# Designing a nanobody against a ketosteroid isomerase-like protein

The target is a ketosteroid isomerase-like protein from Alphaproteobacteria. The site combines a helical stretch with a neighbouring strand, a loop and a patch near the end of the chain.

Target sequence: MTGKELAEAVFGRVDAMKPEAFAELLTEDGSFTFGNFPAAVGREAAAQAVSDFFAGIDGISHDIQDVWESGDTVIVKLGVTYDRKDGQSITLPCANIWTCRDGKIADYRIYMDVNPVFA

Starting nanobody: QVQLVESGGGSVQAGGSLRLSCAASGQTSSIYAMGWFRQAPGKEREGVAALVVMFGYAYYADSVKGRFTVSLDNAKNTVYLQMNSLKPEDTALYYCAAMKEATPSKLEPEGYDYWGQGTQVTVSA

Predicted structure:
Amino acid sequence: MTGKELAEAVFGRVDAMKPEAFAELLTEDGSFTFGNFPAAVGREAAAQAVSDFFAGIDGISHDIQDVWESGDTVIVKLGVTYDRKDGQSITLPCANIWTCRDGKIADYRIYMDVNPVFA
Amino acid sequence: QVQLVESGGGSVQAGGSLRLSCAASGQTSSIYAMGWFRQAPGKEREGVAALVVMFGYAYYADSVKGRFTVSLDNAKNTVYLQMNSLKPEDTALYYCAAMKEATPSKLEPEGYDYWGQGTQVTVSA
């Protein structure tokens, strides 16, 4: 599975707002880290963190702009559209950096300023 | 470790407002969520409101929705509970709590690792 195919699988599940299906793409011990916050470690914790995020929005859509691969590292440049609880939609720049192991993501990192989503 | 200190409790007539504060210190970067709980005499401790620090998203007990608002001042590591339209049944000892690891239930005390001493809120008829 290429990094682009993996990115399409990840964001297909996230855009469908299915936290457990997203977490299945992580290794069993995989970590999910948003910015400078502590990692959610393991599939269950990652699914819960994603579920908590989804509780604050009405929809999400990822536009994959570029994908780079180097060894086990995948880097994804994104535009992400959020449907806010107030009825507005906002598109924000985002990057993901993943370290993969055995076709799954062992270290999932998100880099963006999410503050406008909940402002 | 994390230390939590509540303030802002007091007495108010029904229909009034109070704002509780919870200052966090220590290893605050390890906090996933902050919660407010309350315990009336002879009753079990119940969840009131919680805020997921990473996203600023809040959960509320049905009994307080629309009346209470939880918020965070990141610069001061302080969580607030704005309590409006207070009722006598809101009378309780209010506790601040911090959760280290994400759990499904944000309003259940079992998920919280650190607790404050509590601040008394009394609402008279």

Residues are numbered sequentially along each chain, without an antibody numbering scheme. Every structure and every effect on binding described here comes from computation, not experiment.

Each step mutates the template, meaning the best design so far, and is compared with it. Mutations always belong to the binder, whose three binding loops are CDR1, CDR2 and CDR3.

## The binding loops and the target's phenylalanines

After V53T in CDR2, is the binder predicted to attach better if it also carries G111D in CDR3? No, about as before, so the template stays. The binder's Val53 rests against the target's Phe37, which the similarly shaped but more polar threonine only grazes. Position 111 has no lasting contact as either glycine or aspartate.

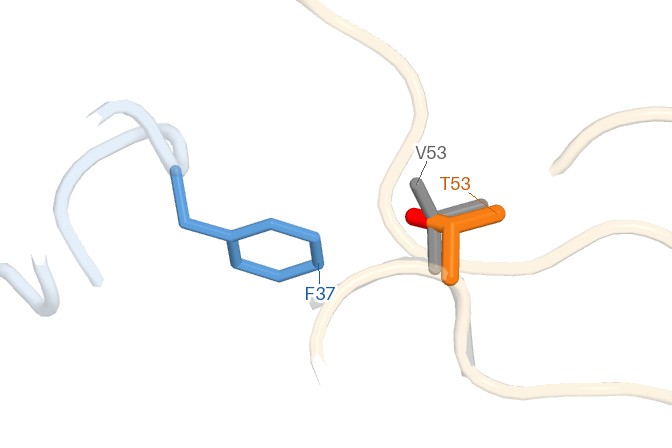
V53T beside the target's Phe37, with the old side chain gray, the new one orange and target residues blue, as in all the close-ups. Dashes in these pictures mark polar contacts in a single prediction; the discussion ignores those that don't recur across predictions.

In the model, does Y32L/Y57H, spanning CDR1 and CDR2, tighten or loosen the complex? It loosens it greatly, and no reliable pose emerges. In the template, Tyr32 packs against and hydrogen-bonds to the target's Asp52. Tyr57 lies over the target's Ala55 and Gly56, hydrogen-bonding to the Ala55 backbone. Leucine has no hydroxyl to offer and histidine has a shorter reach, so either change could be responsible.

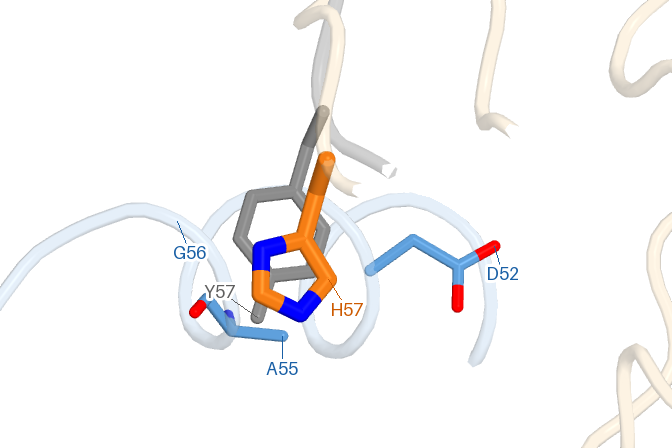
Y57H with the target's Asp52, Ala55 and Gly56.

Does P104K in CDR3 reduce the binder's predicted hold? No, the hold is essentially unaffected, and the mutation is set aside. Pro104 leans on the target's Gln48, whereas the lysine finds no stable partner. That proline contact appears dispensable.

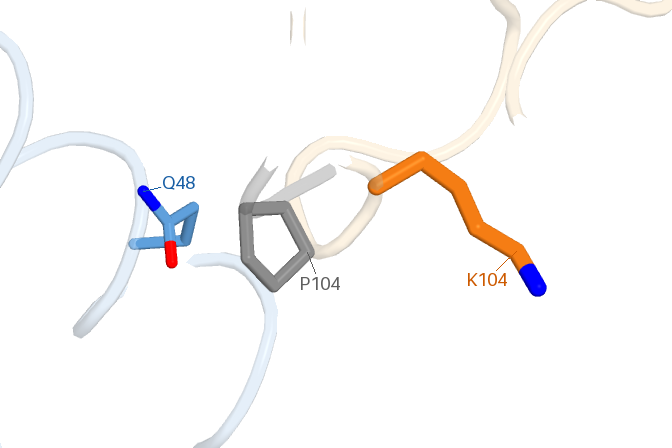
P104K near the target's Gln48.

With M54D/F55Y in CDR2, would the binder be expected to hold on more firmly? No, far less firmly, and the model cannot place it with confidence. The binder's Met54 packs against the target's Phe34 and Phe37, and its Phe55 against Phe34, Phe53 and Phe118. A charge and a hydroxyl are both plausibly costly in such oily surroundings, where they would have to shed water, but their effects cannot be separated here.

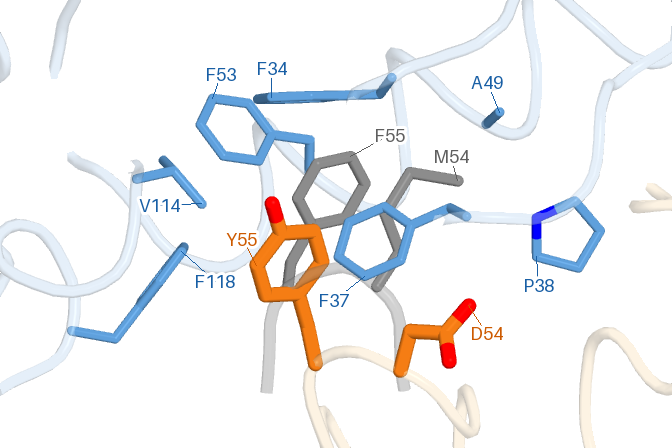
M54D/F55Y among target residues including Phe34, Phe37, Phe53 and Phe118.

## Around the target's Pro38 and Gln48

Does the modelled binder attach better after S29N in CDR1? No, about as before. Serine and asparagine, both small and polar, merely brush the target's Pro38, and the template keeps its serine.

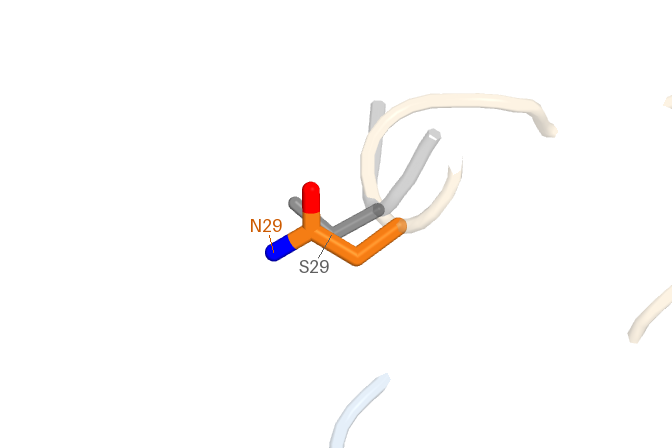
S29N, with no target residue close enough to be drawn.

Does T103G in CDR3 tighten or loosen the computed complex? Neither, so it is not adopted. Thr103 hardly reaches the target's Gln48, while glycine forms a hydrogen bond to it through the binder's backbone. The binder's Pro104 stops packing on that same glutamine, so the gain and loss may cancel.

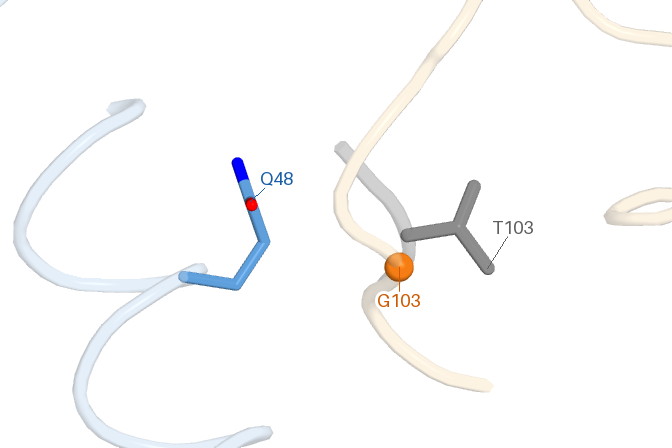
T103G beside the target's Gln48.

Does T103N/P104T, in the same loop, reduce the predicted hold? No, it stays much the same, and so does the template. Asparagine skims the target's Gln48 just as Thr103 does, and threonine at 104 turns the proline's packing into a glancing touch. These polar groups could form hydrogen bonds, but gain none with the target.

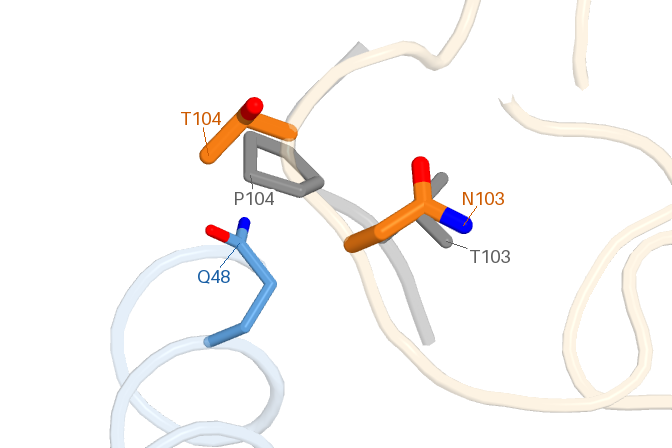
T103N/P104T near the target's Gln48.

Would T103V give a firmer hold in the model? No, about as firm as before, and it is not kept. Valine replaces the threonine hydroxyl with a methyl group and remains only marginally in contact with the target's Gln48. Position 103 seems indifferent to polarity.

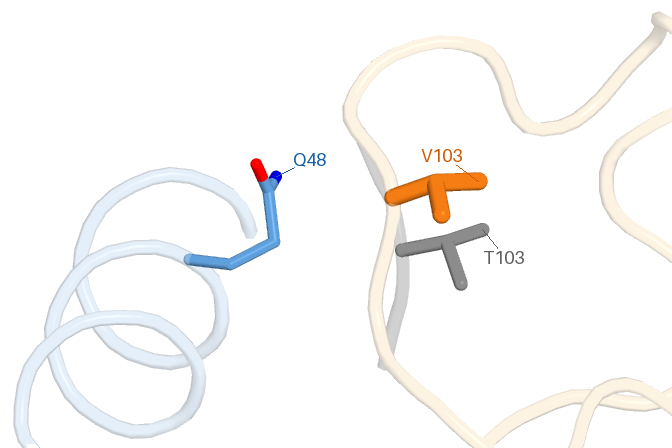
T103V beside the target's Gln48.

## The helix face and the neighbouring loop

Is the binder predicted to attach better after Y59F in CDR2? No, about as before, so tyrosine stays. Removing the hydroxyl costs a hydrogen bond to the target's Asp52. However, the phenylalanine packs against the target's Ala55, and the binder's Tyr57 gains contact with the target's Phe118, which may compensate.

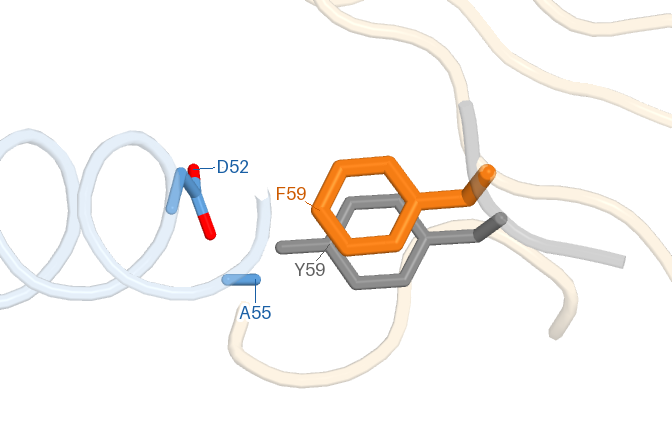
Y59F with the target's Asp52 and Ala55.

In the model, does V53L/A102R, spanning CDR2 and CDR3, tighten or loosen the complex? It loosens it, leaving no trustworthy pose. The template's Val53 sits against the target's Phe37, and its Ala102 against Gln48. Both replacements are larger, and arginine adds a charge, so crowding at either position is a reasonable guess.

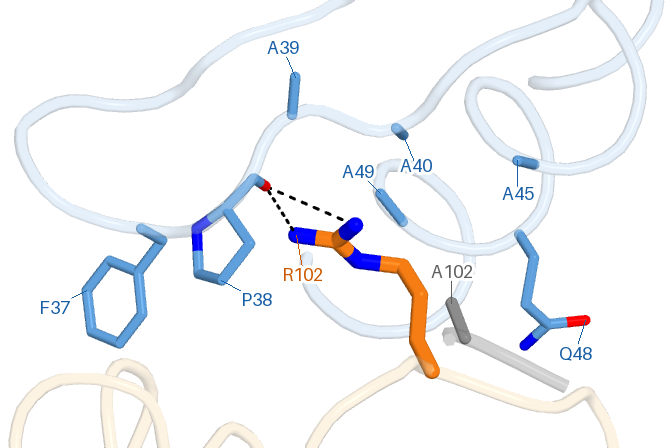
A102R with nearby target residues including Phe37, Ala45, Gln48 and Ala49.

Does S30D in CDR1 reduce the computed hold? No, it is about the same, and the template is unchanged. Like the serine, aspartate only grazes the target's Pro38, so its charge probably stays out in the solvent.

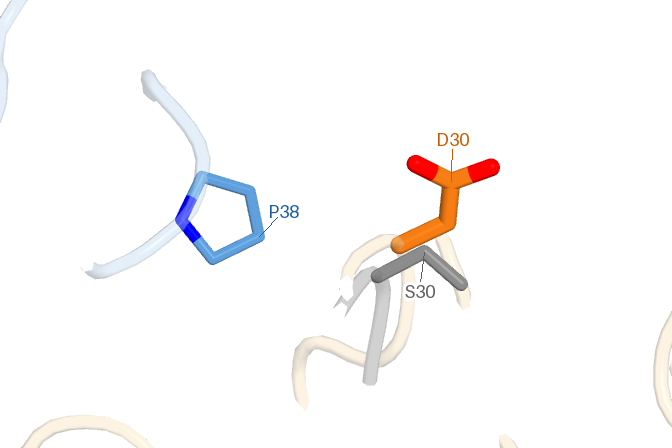
S30D near the target's Pro38.

With F55L/Y59F in CDR2, would the predicted hold be firmer? No, far less firm, with no dependable pose. The template's Phe55 contacts three target phenylalanines, and its Tyr59 hydrogen-bonds to the target's Asp52. Because Y59F alone makes little difference, suspicion falls on F55L. Leucine is hydrophobic too, but may not fill the space as a flat aromatic ring does.

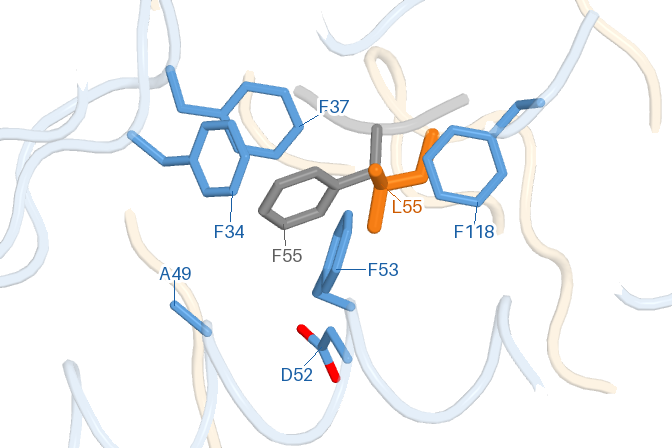
F55L among target residues including Phe34, Phe37, Phe53 and Phe118.

Does the modelled binder attach better after F55M/Y57W in CDR2? No, much less well, and its placement becomes uncertain. Flexible methionine replaces the ring that meets the target's Phe34, Phe53 and Phe118. Bulky tryptophan replaces the tyrosine that lies over the target's Ala55 and Gly56. Either could hurt, though the result fits a need for phenylalanine at binder position 55.

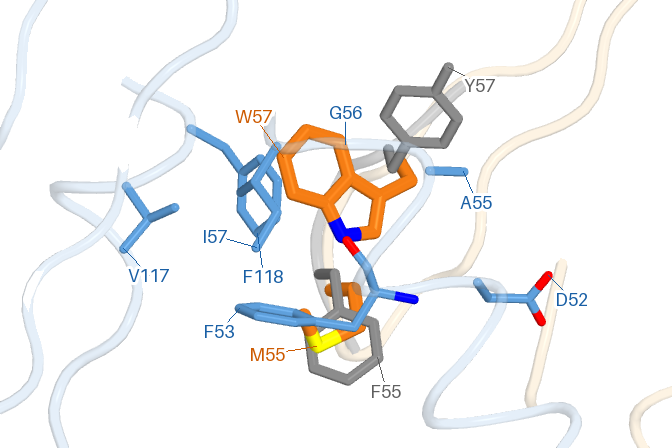
F55M/Y57W laid onto the template's pose, with target residues including Phe53, Ala55, Gly56 and Phe118.

## Where CDR2 and CDR3 meet the target

Does Y57V/A102V tighten or loosen the computed complex? It tightens it, and this design becomes the template. Val57 still packs against the target's Ala55, but gives up the tyrosine's backbone hydrogen bond and its contact with the target's Gly56. Val102 keeps the alanine's contact with the target's Gln48 and adds Ala49, while the binder's Pro104 eases away from Gln48. Compact hydrophobic side chains may suit these alanine-bearing helix surfaces, although neither valine can be credited separately.

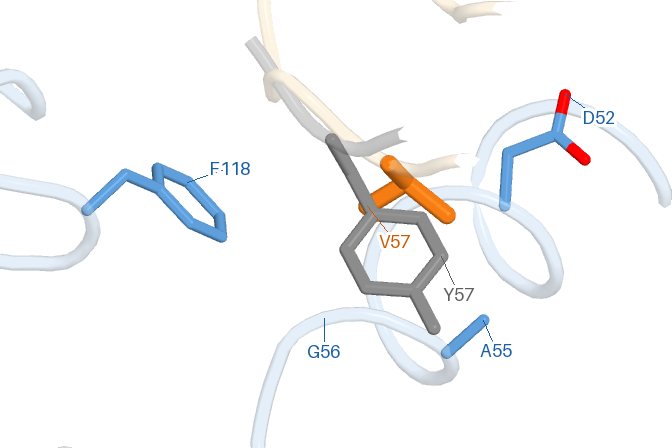
Y57V with the target's Asp52, Ala55, Gly56 and Phe118.

Does G56R/P104K, spanning CDR2 and CDR3, reduce the predicted hold? No, the hold becomes firmer, and both mutations carry forward. The binder's Gly56 has no steady contact, whereas arginine lies against the target's Phe118 and hydrogen-bonds to its Asn115. Lys104 packs on the target's Gln48, which the proline in this template scarcely reaches. The earlier neutral result for P104K points toward the arginine, but that step uses a different template, so lysine may contribute here.

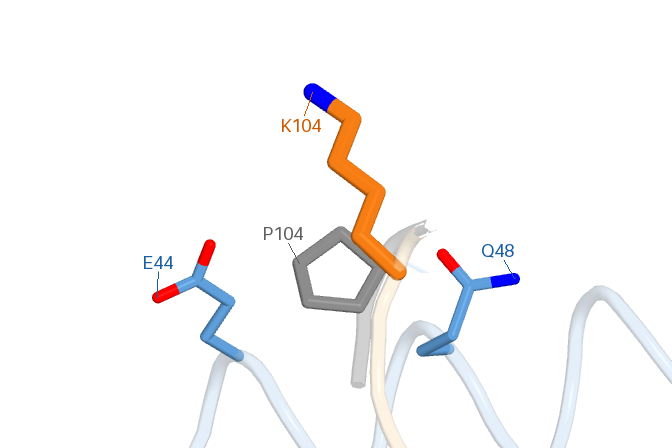
P104K with the target's Glu44 and Gln48.

With M54G in CDR2, would the binder be expected to hold on more firmly? Yes, more firmly, and this single mutation joins the template. Methionine's packing against the target's Phe34 and Phe37 gives way to faint contact with Phe37 and Phe118. The binder's Phe55 also loses the target's Phe118, and its Val102 loses Ala49. These losses do not explain the gain; perhaps glycine lets the loop settle more comfortably.

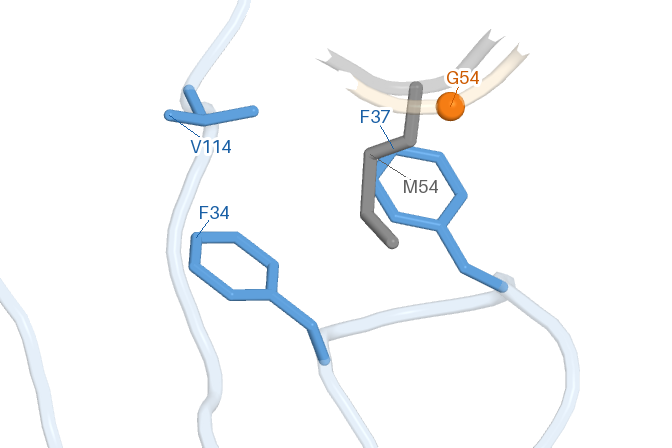
M54G with the target's Phe34, Phe37 and Val114.

Is the binder predicted to attach better after R56N/V102L, spanning CDR2 and CDR3? No, far less well, so the template stays. The shorter asparagine loses the arginine's packing on the target's Phe118, although the binder's Phe55 regains that contact. Leucine at 102 packs on the target's Gln48 and Ala49, where valine meets Ala45 and Gln48. Lost reach at 56, extra bulk at 102, or both could account for the drop.

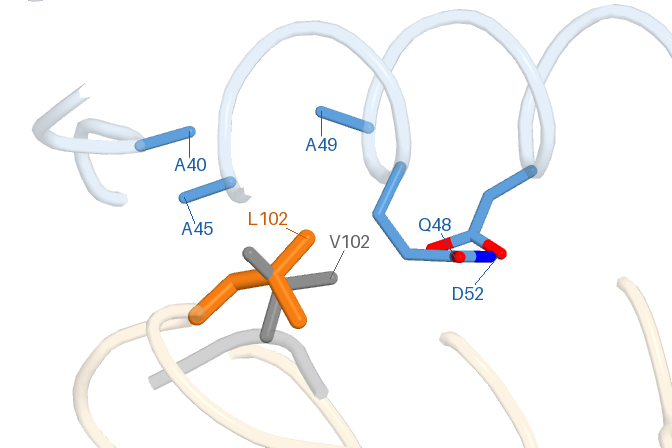
V102L with target residues including Ala45, Gln48, Ala49 and Asp52.

## The interface as a whole

The best design carries M54G/G56R/Y57V/A102V/P104K. Its predicted binding is far better than that of the starting nanobody, and its interface is modelled with confidence.

Final sequence: QVQLVESGGGSVQAGGSLRLSCAASGQTSSIYAMGWFRQAPGKEREGVAALVVGFRVAYYADSVKGRFTVSLDNAKNTVYLQMNSLKPEDTALYYCAAMKEVTKSKLEPEGYDYWGQGTQVTVSA

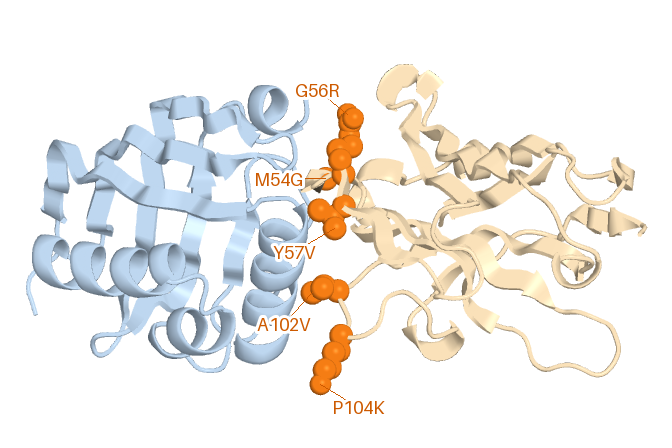
The final complex, with the target pale blue, the binder pale orange and side chains that differ from the start as orange spheres.

The predictions favor phenylalanine at binder position 55, where it finally packs against the target's Phe34, Phe37, Asp52 and Phe53. Every variant replacing it fares far worse, though each carries a second mutation. Beside it, they favor glycine over methionine at 54, and a long arginine at 56 that reaches the target's Phe118.

The target's Asp52 is the polar centre. It takes hydrogen bonds from the binder's Tyr32 and Tyr59, a salt bridge from Lys106 and packing from Val52, although the Tyr59 hydroxyl appears expendable. Along the helix, the favored design places compact valines at 57, against the target's Ala55, and at 102, against Ala45 and Gln48, with Lys104 also resting on Gln48. The substitutions tried at binder positions 29, 30, 103 and 111 make little difference.

On evidence from paired mutations, the predictions advise against a negative charge at 54, a short polar residue at 56, histidine or tryptophan at 57, leucine at 32 or 53, and leucine or arginine at 102.